Student: The target is a DUF5629 domain-containing protein from Pseudomonas.

Target sequence: MSRTLIDALEQADMLEVEGLHAFEFDLYEVEADDDIELEVRALEGKQQLCWAFNHAELLAARYDEEQDLWVVTQDGKEYWVRCYDAYGAEGDDA

Starting binder sequence: RRPSRFRITIEEEVDEDGNPIYVVRIRFVDDNGNVTEIVLEVPAVVTEENRDAIAEDALEQLQRLFREKGGFSEELILFAYAIIINYVFSN

Predicted complex (target, then binder):
Amino acid sequence: MSRTLIDALEQADMLEVEGLHAFEFDLYEVEADDDIELEVRALEGKQQLCWAFNHAELLAARYDEEQDLWVVTQDGKEYWVRCYDAYGAEGDDA
Amino acid sequence: RRPSRFRITIEEEVDEDGNPIYVVRIRFVDDNGNVTEIVLEVPAVVTEENRDAIAEDALEQLQRLFREKGGFSEELILFAYAIIINYVFSN
């Protein structure tokens, strides 16, 4: 049970950002609030996109229970992040 | 640092006969640090006639290859499938 987006990211296997399935994401150790903590890479068509969020932005993220996703605000714009596990609801194994 | 547990790369290549293909490499690292790597090929030339066959074959390959490695969830397979198909069927 995640309490913050950072907690969710530590448990997640895969991510979706802005409706795009990420082909990778990385979490970094950070020392300052403005250090980049999350980088996510996805494809839109044949083009590679990358989002980078700092520690403060991730801490401030809010969870939307109805949509089961996190909202990260950066420079006044909201980004939708969904976390996935390798074990889905239908394939849930111990 | 916590490295990505899941990674897909898609590269354009040419098969033995000179036909354009995509080579898809999928890597997953489990909680114990065990690495699984899957490699499959998908045709790069998509037509109205072959589109459904490409999608069906890609999913079948993913299911078979992950089953041969053992124990992987359908959610992981479908996540990989979505990435591959969205790439292959884009312009």
């Amino acid at each position: 049970m995640s309490r913050t987006l950072i907690d969710a990211l530590e448990q997640a296997d895969m991510l979706e950002v802005e409706g795009l399935h990420a082909f990778e994401f990385d979490l970094y150790e950070v020392e300052a609030d403005d250090d980049i903590e999350l980088e996510v890479r996805a494809l839109e068509g044949k083009q590679q996109l990358c989002w980078a969020f700092n520690h403060a932005e991730l801490l401030a993220a809010r969870y939307d229970e109805e949509q089961d996703l996190w909202v990260v605000t950066q420079d006044g714009k909201e980004y939708w992040v969904r976390c996935y596990d390798a074990y889905g609801a239908e394939g849930d194994d111990a | 640092r916590r490295p990505s547990r899941f990674r897909i790369t898609i590269e354009e290549e040419v098969d033995e006969d000179g036909n354009p293909i995509y080579v898809v490499r999928i890597r997953f690292v489990d909680d114990n640090g065990n690495v699984t790597e899957i490699v499959l090929e998908v045709p790069a030339v998509v037509t109205e006639e072959n589109r459904d066959a490409i999608a069906e074959d890609a999913l079948e390959q993913l299911q078979r290859l992950f089953r041969e490695k053992g124990g992987f969830s359908e959610e992981l397979i479908l996540f990989a499938y979505a990435i591959i198909i969205n790439y292959v069927f884009s312009n």

Tutor: Every structure and outcome here is predicted, and none rests on measured binding.

Student: What happens when the binder carries E75->D and F79->E together?

Tutor: The modelled interface deteriorates, so the start remains the working design. In the binder's second helix, D75 keeps little of the packing on target Y84. E79 hydrogen-bonds to target H21, but loses L15 and Y84 and lies near the negative E16. Charge in this largely nonpolar patch may be the trouble, though the pair does not separate the mutations.

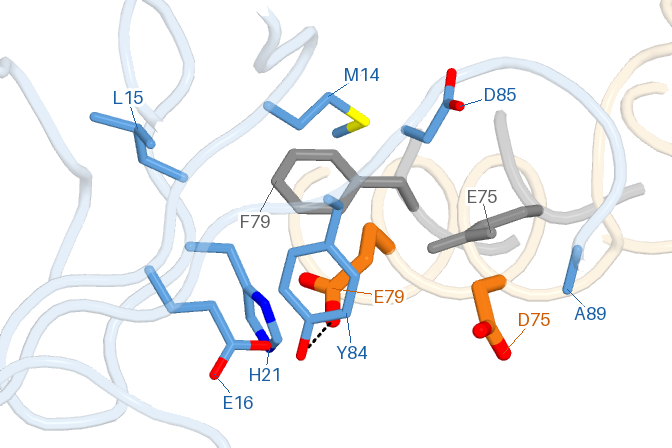
E75->D and F79->E near target M14, L15, E16, H21 and Y84, with old side chains gray, new ones orange and target residues blue. Each close-up shows one of several predicted models, with close polar atoms joined by dashes; a bond that most other predictions lack is treated as absent in the text.

Student: What about S90->D?

Tutor: The modelled interface is about the same. This loop residue keeps its packing on target G45 and its backbone hydrogen bond to K46. The serine's side-chain bond to K46 goes, apparently at little cost.

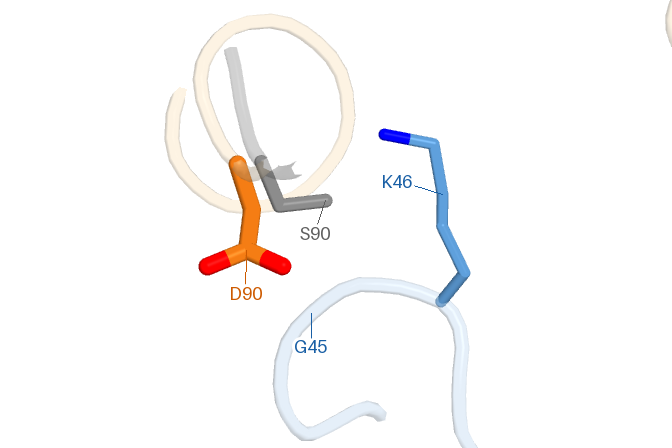
S90->D beside target G45 and K46.

Student: And I83->W, in the second helix?

Tutor: It leaves the modelled interface much as it was. Tryptophan still packs against target H21 and F23 and also reaches L43, while binder F6 loses target F23. The site seems to accept extra bulk without rewarding it.

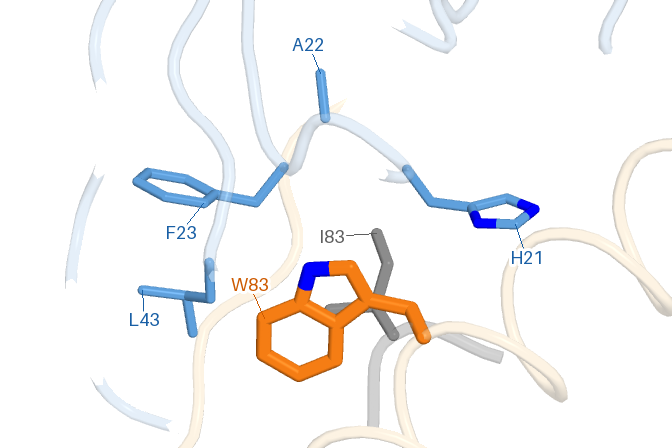
I83->W with target H21, F23 and L43.

Student: How does the F79->L mutant fare?

Tutor: Its modelled interface deteriorates. Leucine still meets target M14, H21 and Y84 but no longer reaches L15. Being hydrophobic is probably not enough here, and the broad aromatic ring may fill the site better.

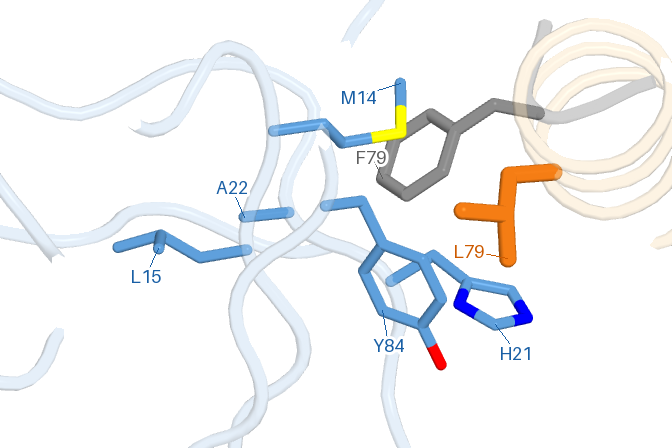
F79->L among target M14, L15, H21 and Y84.

Student: What do F79->D and Y87->I do together in the binder?

Tutor: The modelled interface deteriorates sharply. Both aromatic rings are gone, one from the patch around target M14 and one from target L43 and K46. The mutant cannot be placed reliably on the target, so there are no new contacts to read, and neither mutation can be singled out.

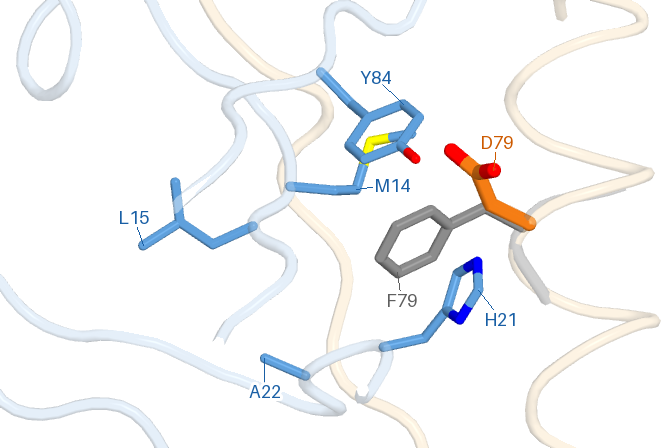
F79->D, with the mutant laid onto the earlier design's pose, near target M14, L15, H21 and Y84.

Student: What about E75->S?

Tutor: There is little change in the modelled interface. Glutamate rests against target Y84, whereas serine only grazes Y84 and D85. That packing looks dispensable, which suggests F79->E is the costlier half of the first mutant.

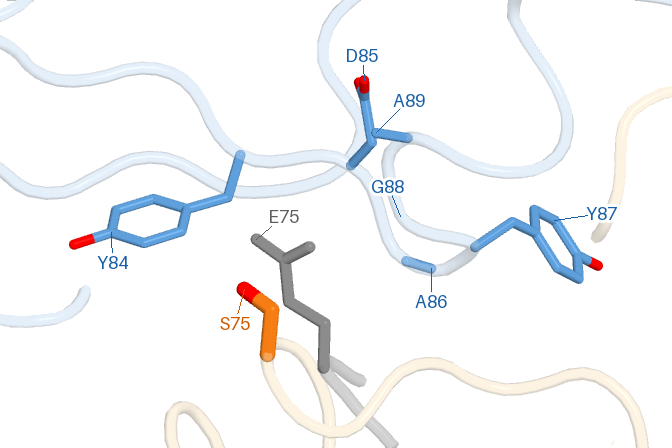
E75->S near target Y84 and D85.

Student: And the binder mutation Y87->Q?

Tutor: With that, the modelled interface deteriorates. The tyrosine, in the second helix, lies against target L43 and K46 and hydrogen-bonds to K46 through its backbone. Glutamine merely brushes target L43 and G45, and binder S90 loses its bonds to K46 too. The ring probably steadies this region by covering the leucine and the lysine's hydrocarbon stem.

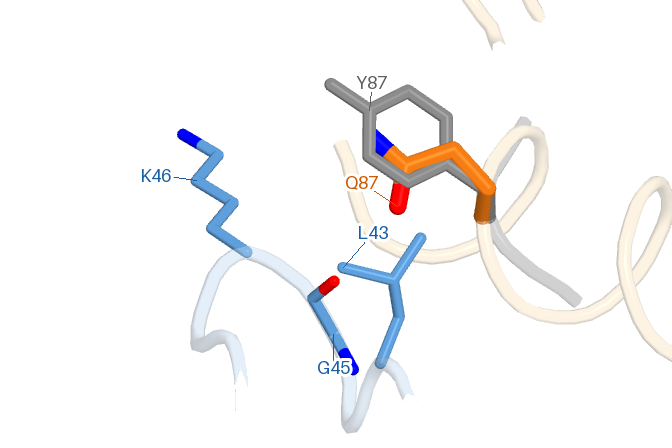
Binder Y87->Q beside target L43, G45 and K46.

Student: What does A82->G do?

Tutor: The modelled interface holds roughly steady. Without its methyl group, this helix position has no lasting contact with target H21, so that small contact appears to matter little.

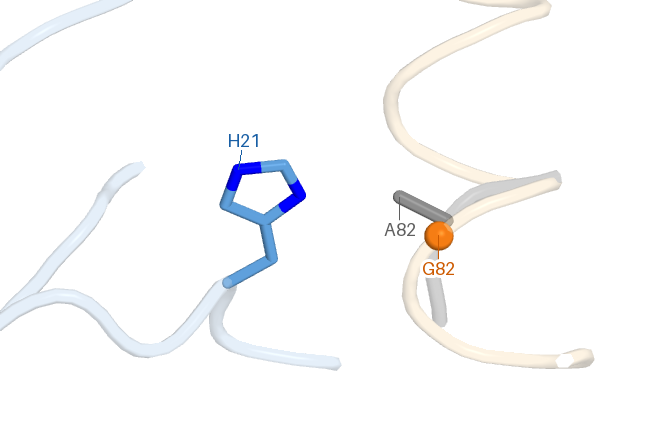
A82->G next to target H21.

Student: And S90->Y?

Tutor: The modelled interface hardly changes. Tyrosine keeps the packing on target G45 but gives up the hydrogen bonds to K46. Their loss alone is therefore unlikely to explain the Y87->Q result.

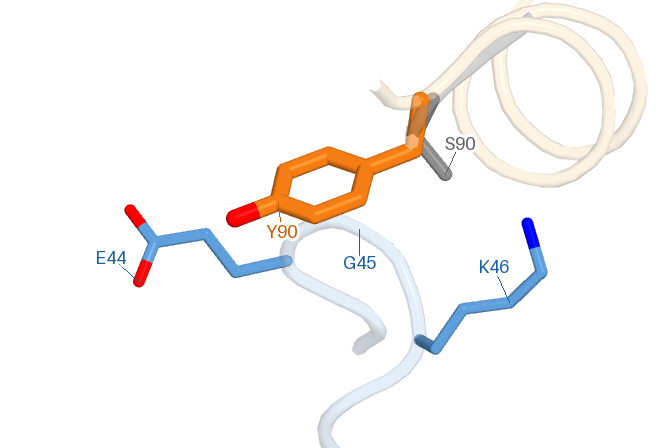
S90->Y with target E44, G45 and K46.

Student: What happens with R1->S, at the binder's N terminus?

Tutor: The modelled interface improves, and this mutant becomes the working design. Arginine lies against target L27 and Y28, while serine keeps only Y28. A long, flexible, charged side chain seems unnecessary here, but the contacts do not explain the gain.

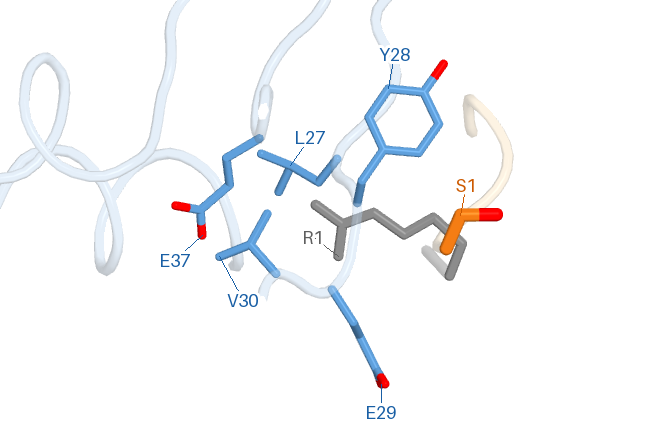
R1->S near target L27 and Y28.

Student: How about I8->L, in the first strand?

Tutor: It improves the modelled interface, so L8 joins S1 in the working design. The backbone hydrogen bond with target F23 persists, while the packing that isoleucine makes on F23 in the R1->S design is lost. Leucine branches farther from the backbone, which might ease the strand pairing, though the contacts show no clear cause.

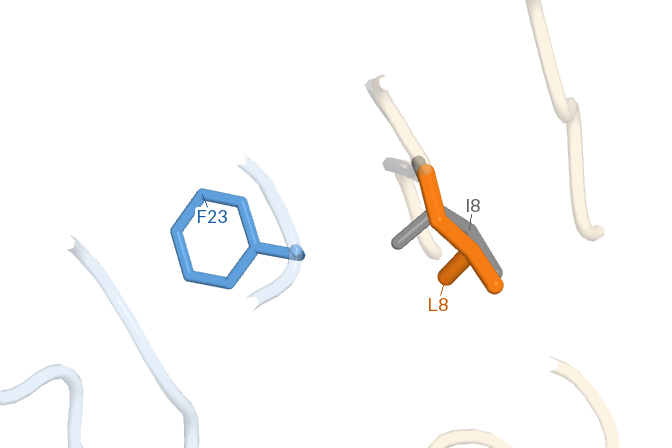
I8->L beside target F23.

Student: What does F79->K do?

Tutor: Here the modelled interface deteriorates. In the working design, phenylalanine touches target M14, L15, H21, A22 and Y84. Lysine loses L15 and A22. Its slender chain probably replaces the ring poorly, and its charge may be costly to shield from water.

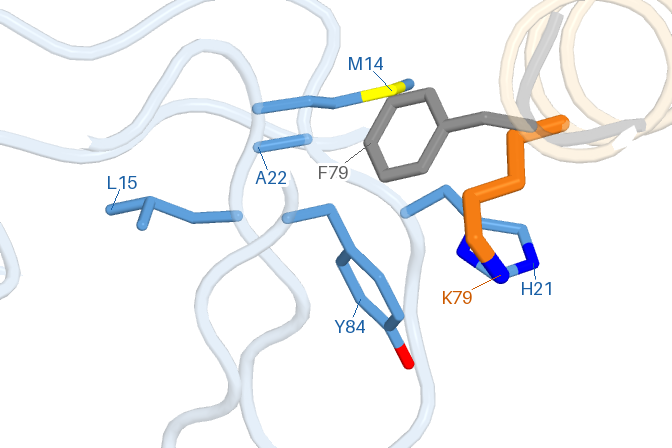
F79->K among target M14, L15, H21, A22 and Y84.

Student: And Y87->F in the binder?

Tutor: The modelled interface is essentially unchanged, and the working design keeps tyrosine. Phenylalanine preserves the packing on target L43 and K46 and the backbone bond to K46. Set beside glutamine, this suggests that the ring matters and the hydroxyl is optional.

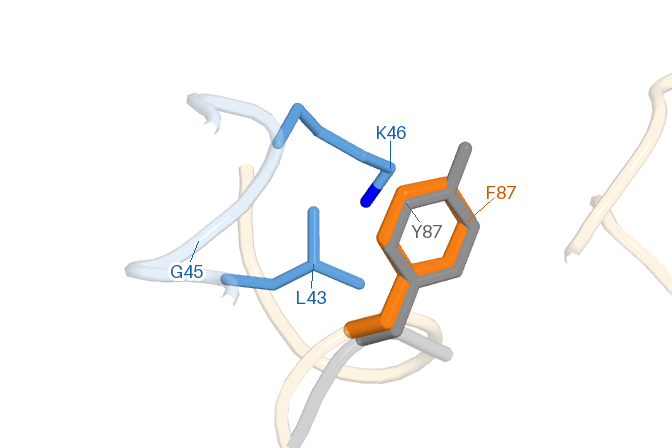
Binder Y87->F with target L43, G45 and K46.

Student: What about S4->G, in the opening loop?

Tutor: Little happens to the modelled interface. Serine hydrogen-bonds to target F25 and D26, and glycine only skims them. Neighbouring binder residues may be enough to hold the loop in place.

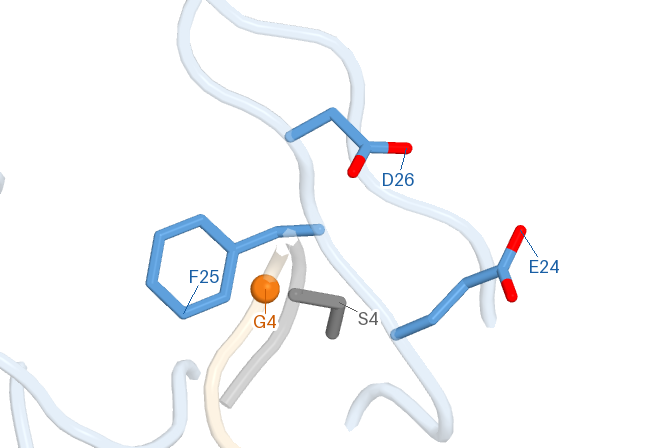
S4->G near target E24, F25 and D26.

Student: How does F79->R fare?

Tutor: The modelled interface deteriorates severely. Like lysine, arginine keeps target M14, H21 and Y84 but loses L15 and A22, again suggesting that charge suits this patch badly. The contacts do not make clear why it fares so much worse than lysine.

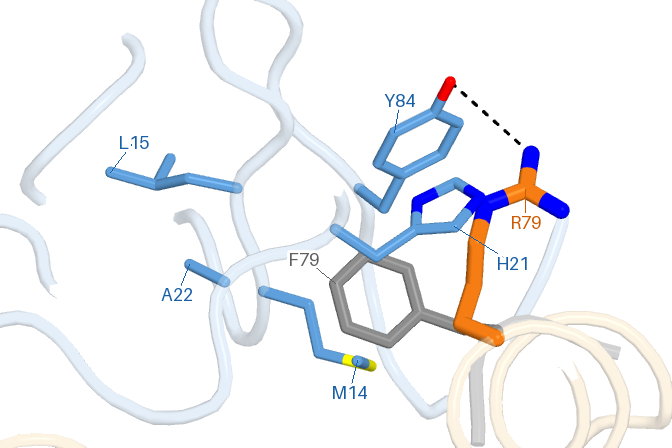
F79->R among target M14, L15, H21, A22 and Y84.

Student: What if the binder takes F28->V and Y87->F together?

Tutor: The modelled interface improves, and both enter the working design. In the second strand, the smaller V28 lets go of target D13 and A86 but stays against the target's own Y87, to which binder D30 gains a backbone hydrogen bond. Binder F87 keeps the tyrosine's contacts. Since Y87->F alone is neutral, F28->V probably supplies the gain, by itself or in combination, perhaps by letting the target loop settle closer.

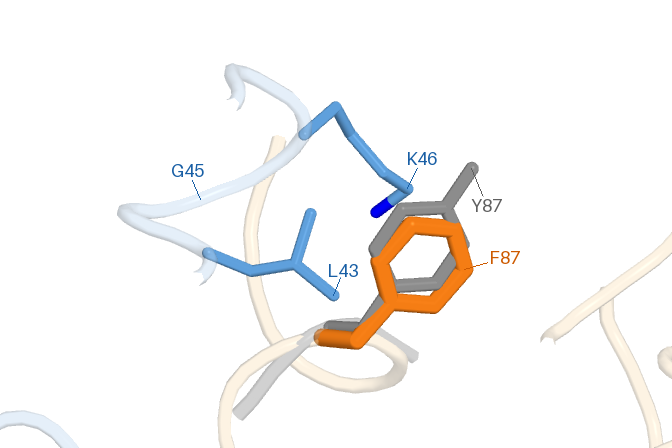
Binder Y87->F, from the double mutant, beside target L43, G45 and K46.

Student: What does R7->N do?

Tutor: The modelled interface stays about level. In the first strand, a salt bridge to target E24 becomes a hydrogen bond, so a neutral polar partner seems to serve about as well as a positive one.

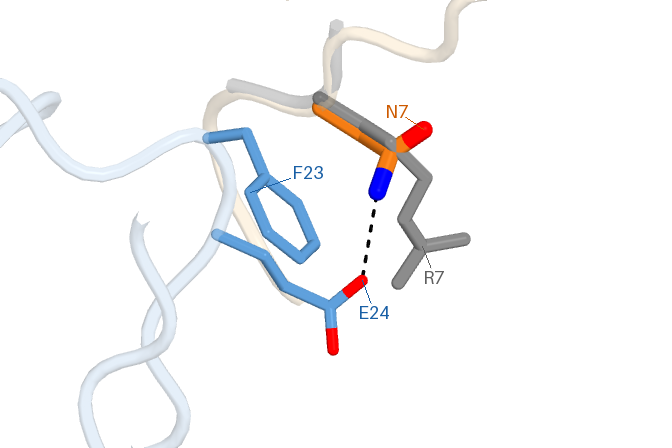
R7->N with target F23 and E24.

Student: And V29->W, in the second strand?

Tutor: No real change shows in the modelled interface. Valine scarcely reaches target D13 and Y87. The mutant gains a backbone hydrogen bond to that tyrosine, while binder S4 loses its bond to target F25, and these may offset each other.

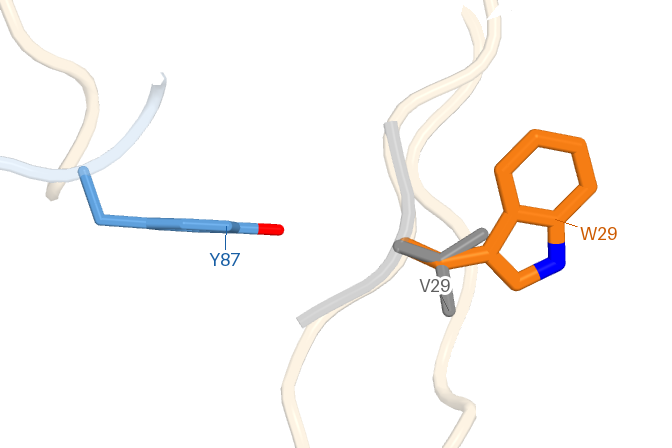
V29->W beside target Y87.

Student: What about N32->D?

Tutor: The modelled interface is about the same. Neither asparagine nor aspartate makes a lasting target contact from this loop, which fits the lack of effect.

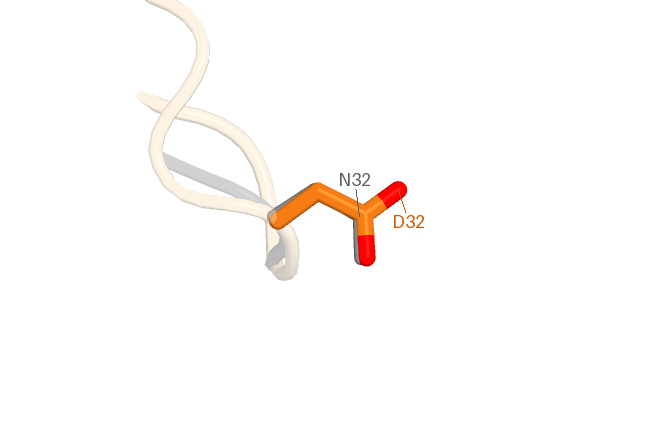
N32->D, with no target residue close enough to be drawn.

Student: Which design comes out best overall?

Tutor: The working design with R1->S, I8->L, F28->V and Y87->F. Its modelled interface improves greatly on the start and is predicted with confidence.

Final binder sequence: SRPSRFRLTIEEEVDEDGNPIYVVRIRVVDDNGNVTEIVLEVPAVVTEENRDAIAEDALEQLQRLFREKGGFSEELILFAYAIIINFVFSN

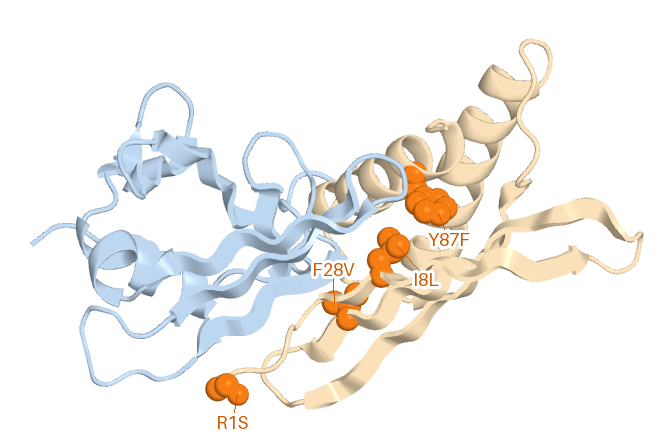
The whole final complex, with the target pale blue, the binder pale orange and side chains that differ from the start as orange spheres.

Student: So what does this target want from a binder?

Tutor: The predictions favor two aromatic anchors on the binder's second helix. Position 79 prefers phenylalanine against target M14, L15, H21, A22 and Y84, and position 87 takes phenylalanine or tyrosine against target L43 and K46. Between them, position 83 accepts isoleucine or tryptophan over target H21 and F23.

Backbone hydrogen bonds extend the interface, pairing binder R2, L8 and S73 with target L27, F23 and A86, respectively. Around these, the predictions favor serine at binder position 1, leucine at 8 and, at least alongside F87, valine at 28. Positions 4, 7, 29, 32, 75, 82 and 90 tolerate the single mutations tried without gaining from them. The changes to avoid, on these predictions, are a charged residue or the smaller leucine at 79, and loss of the ring at 87.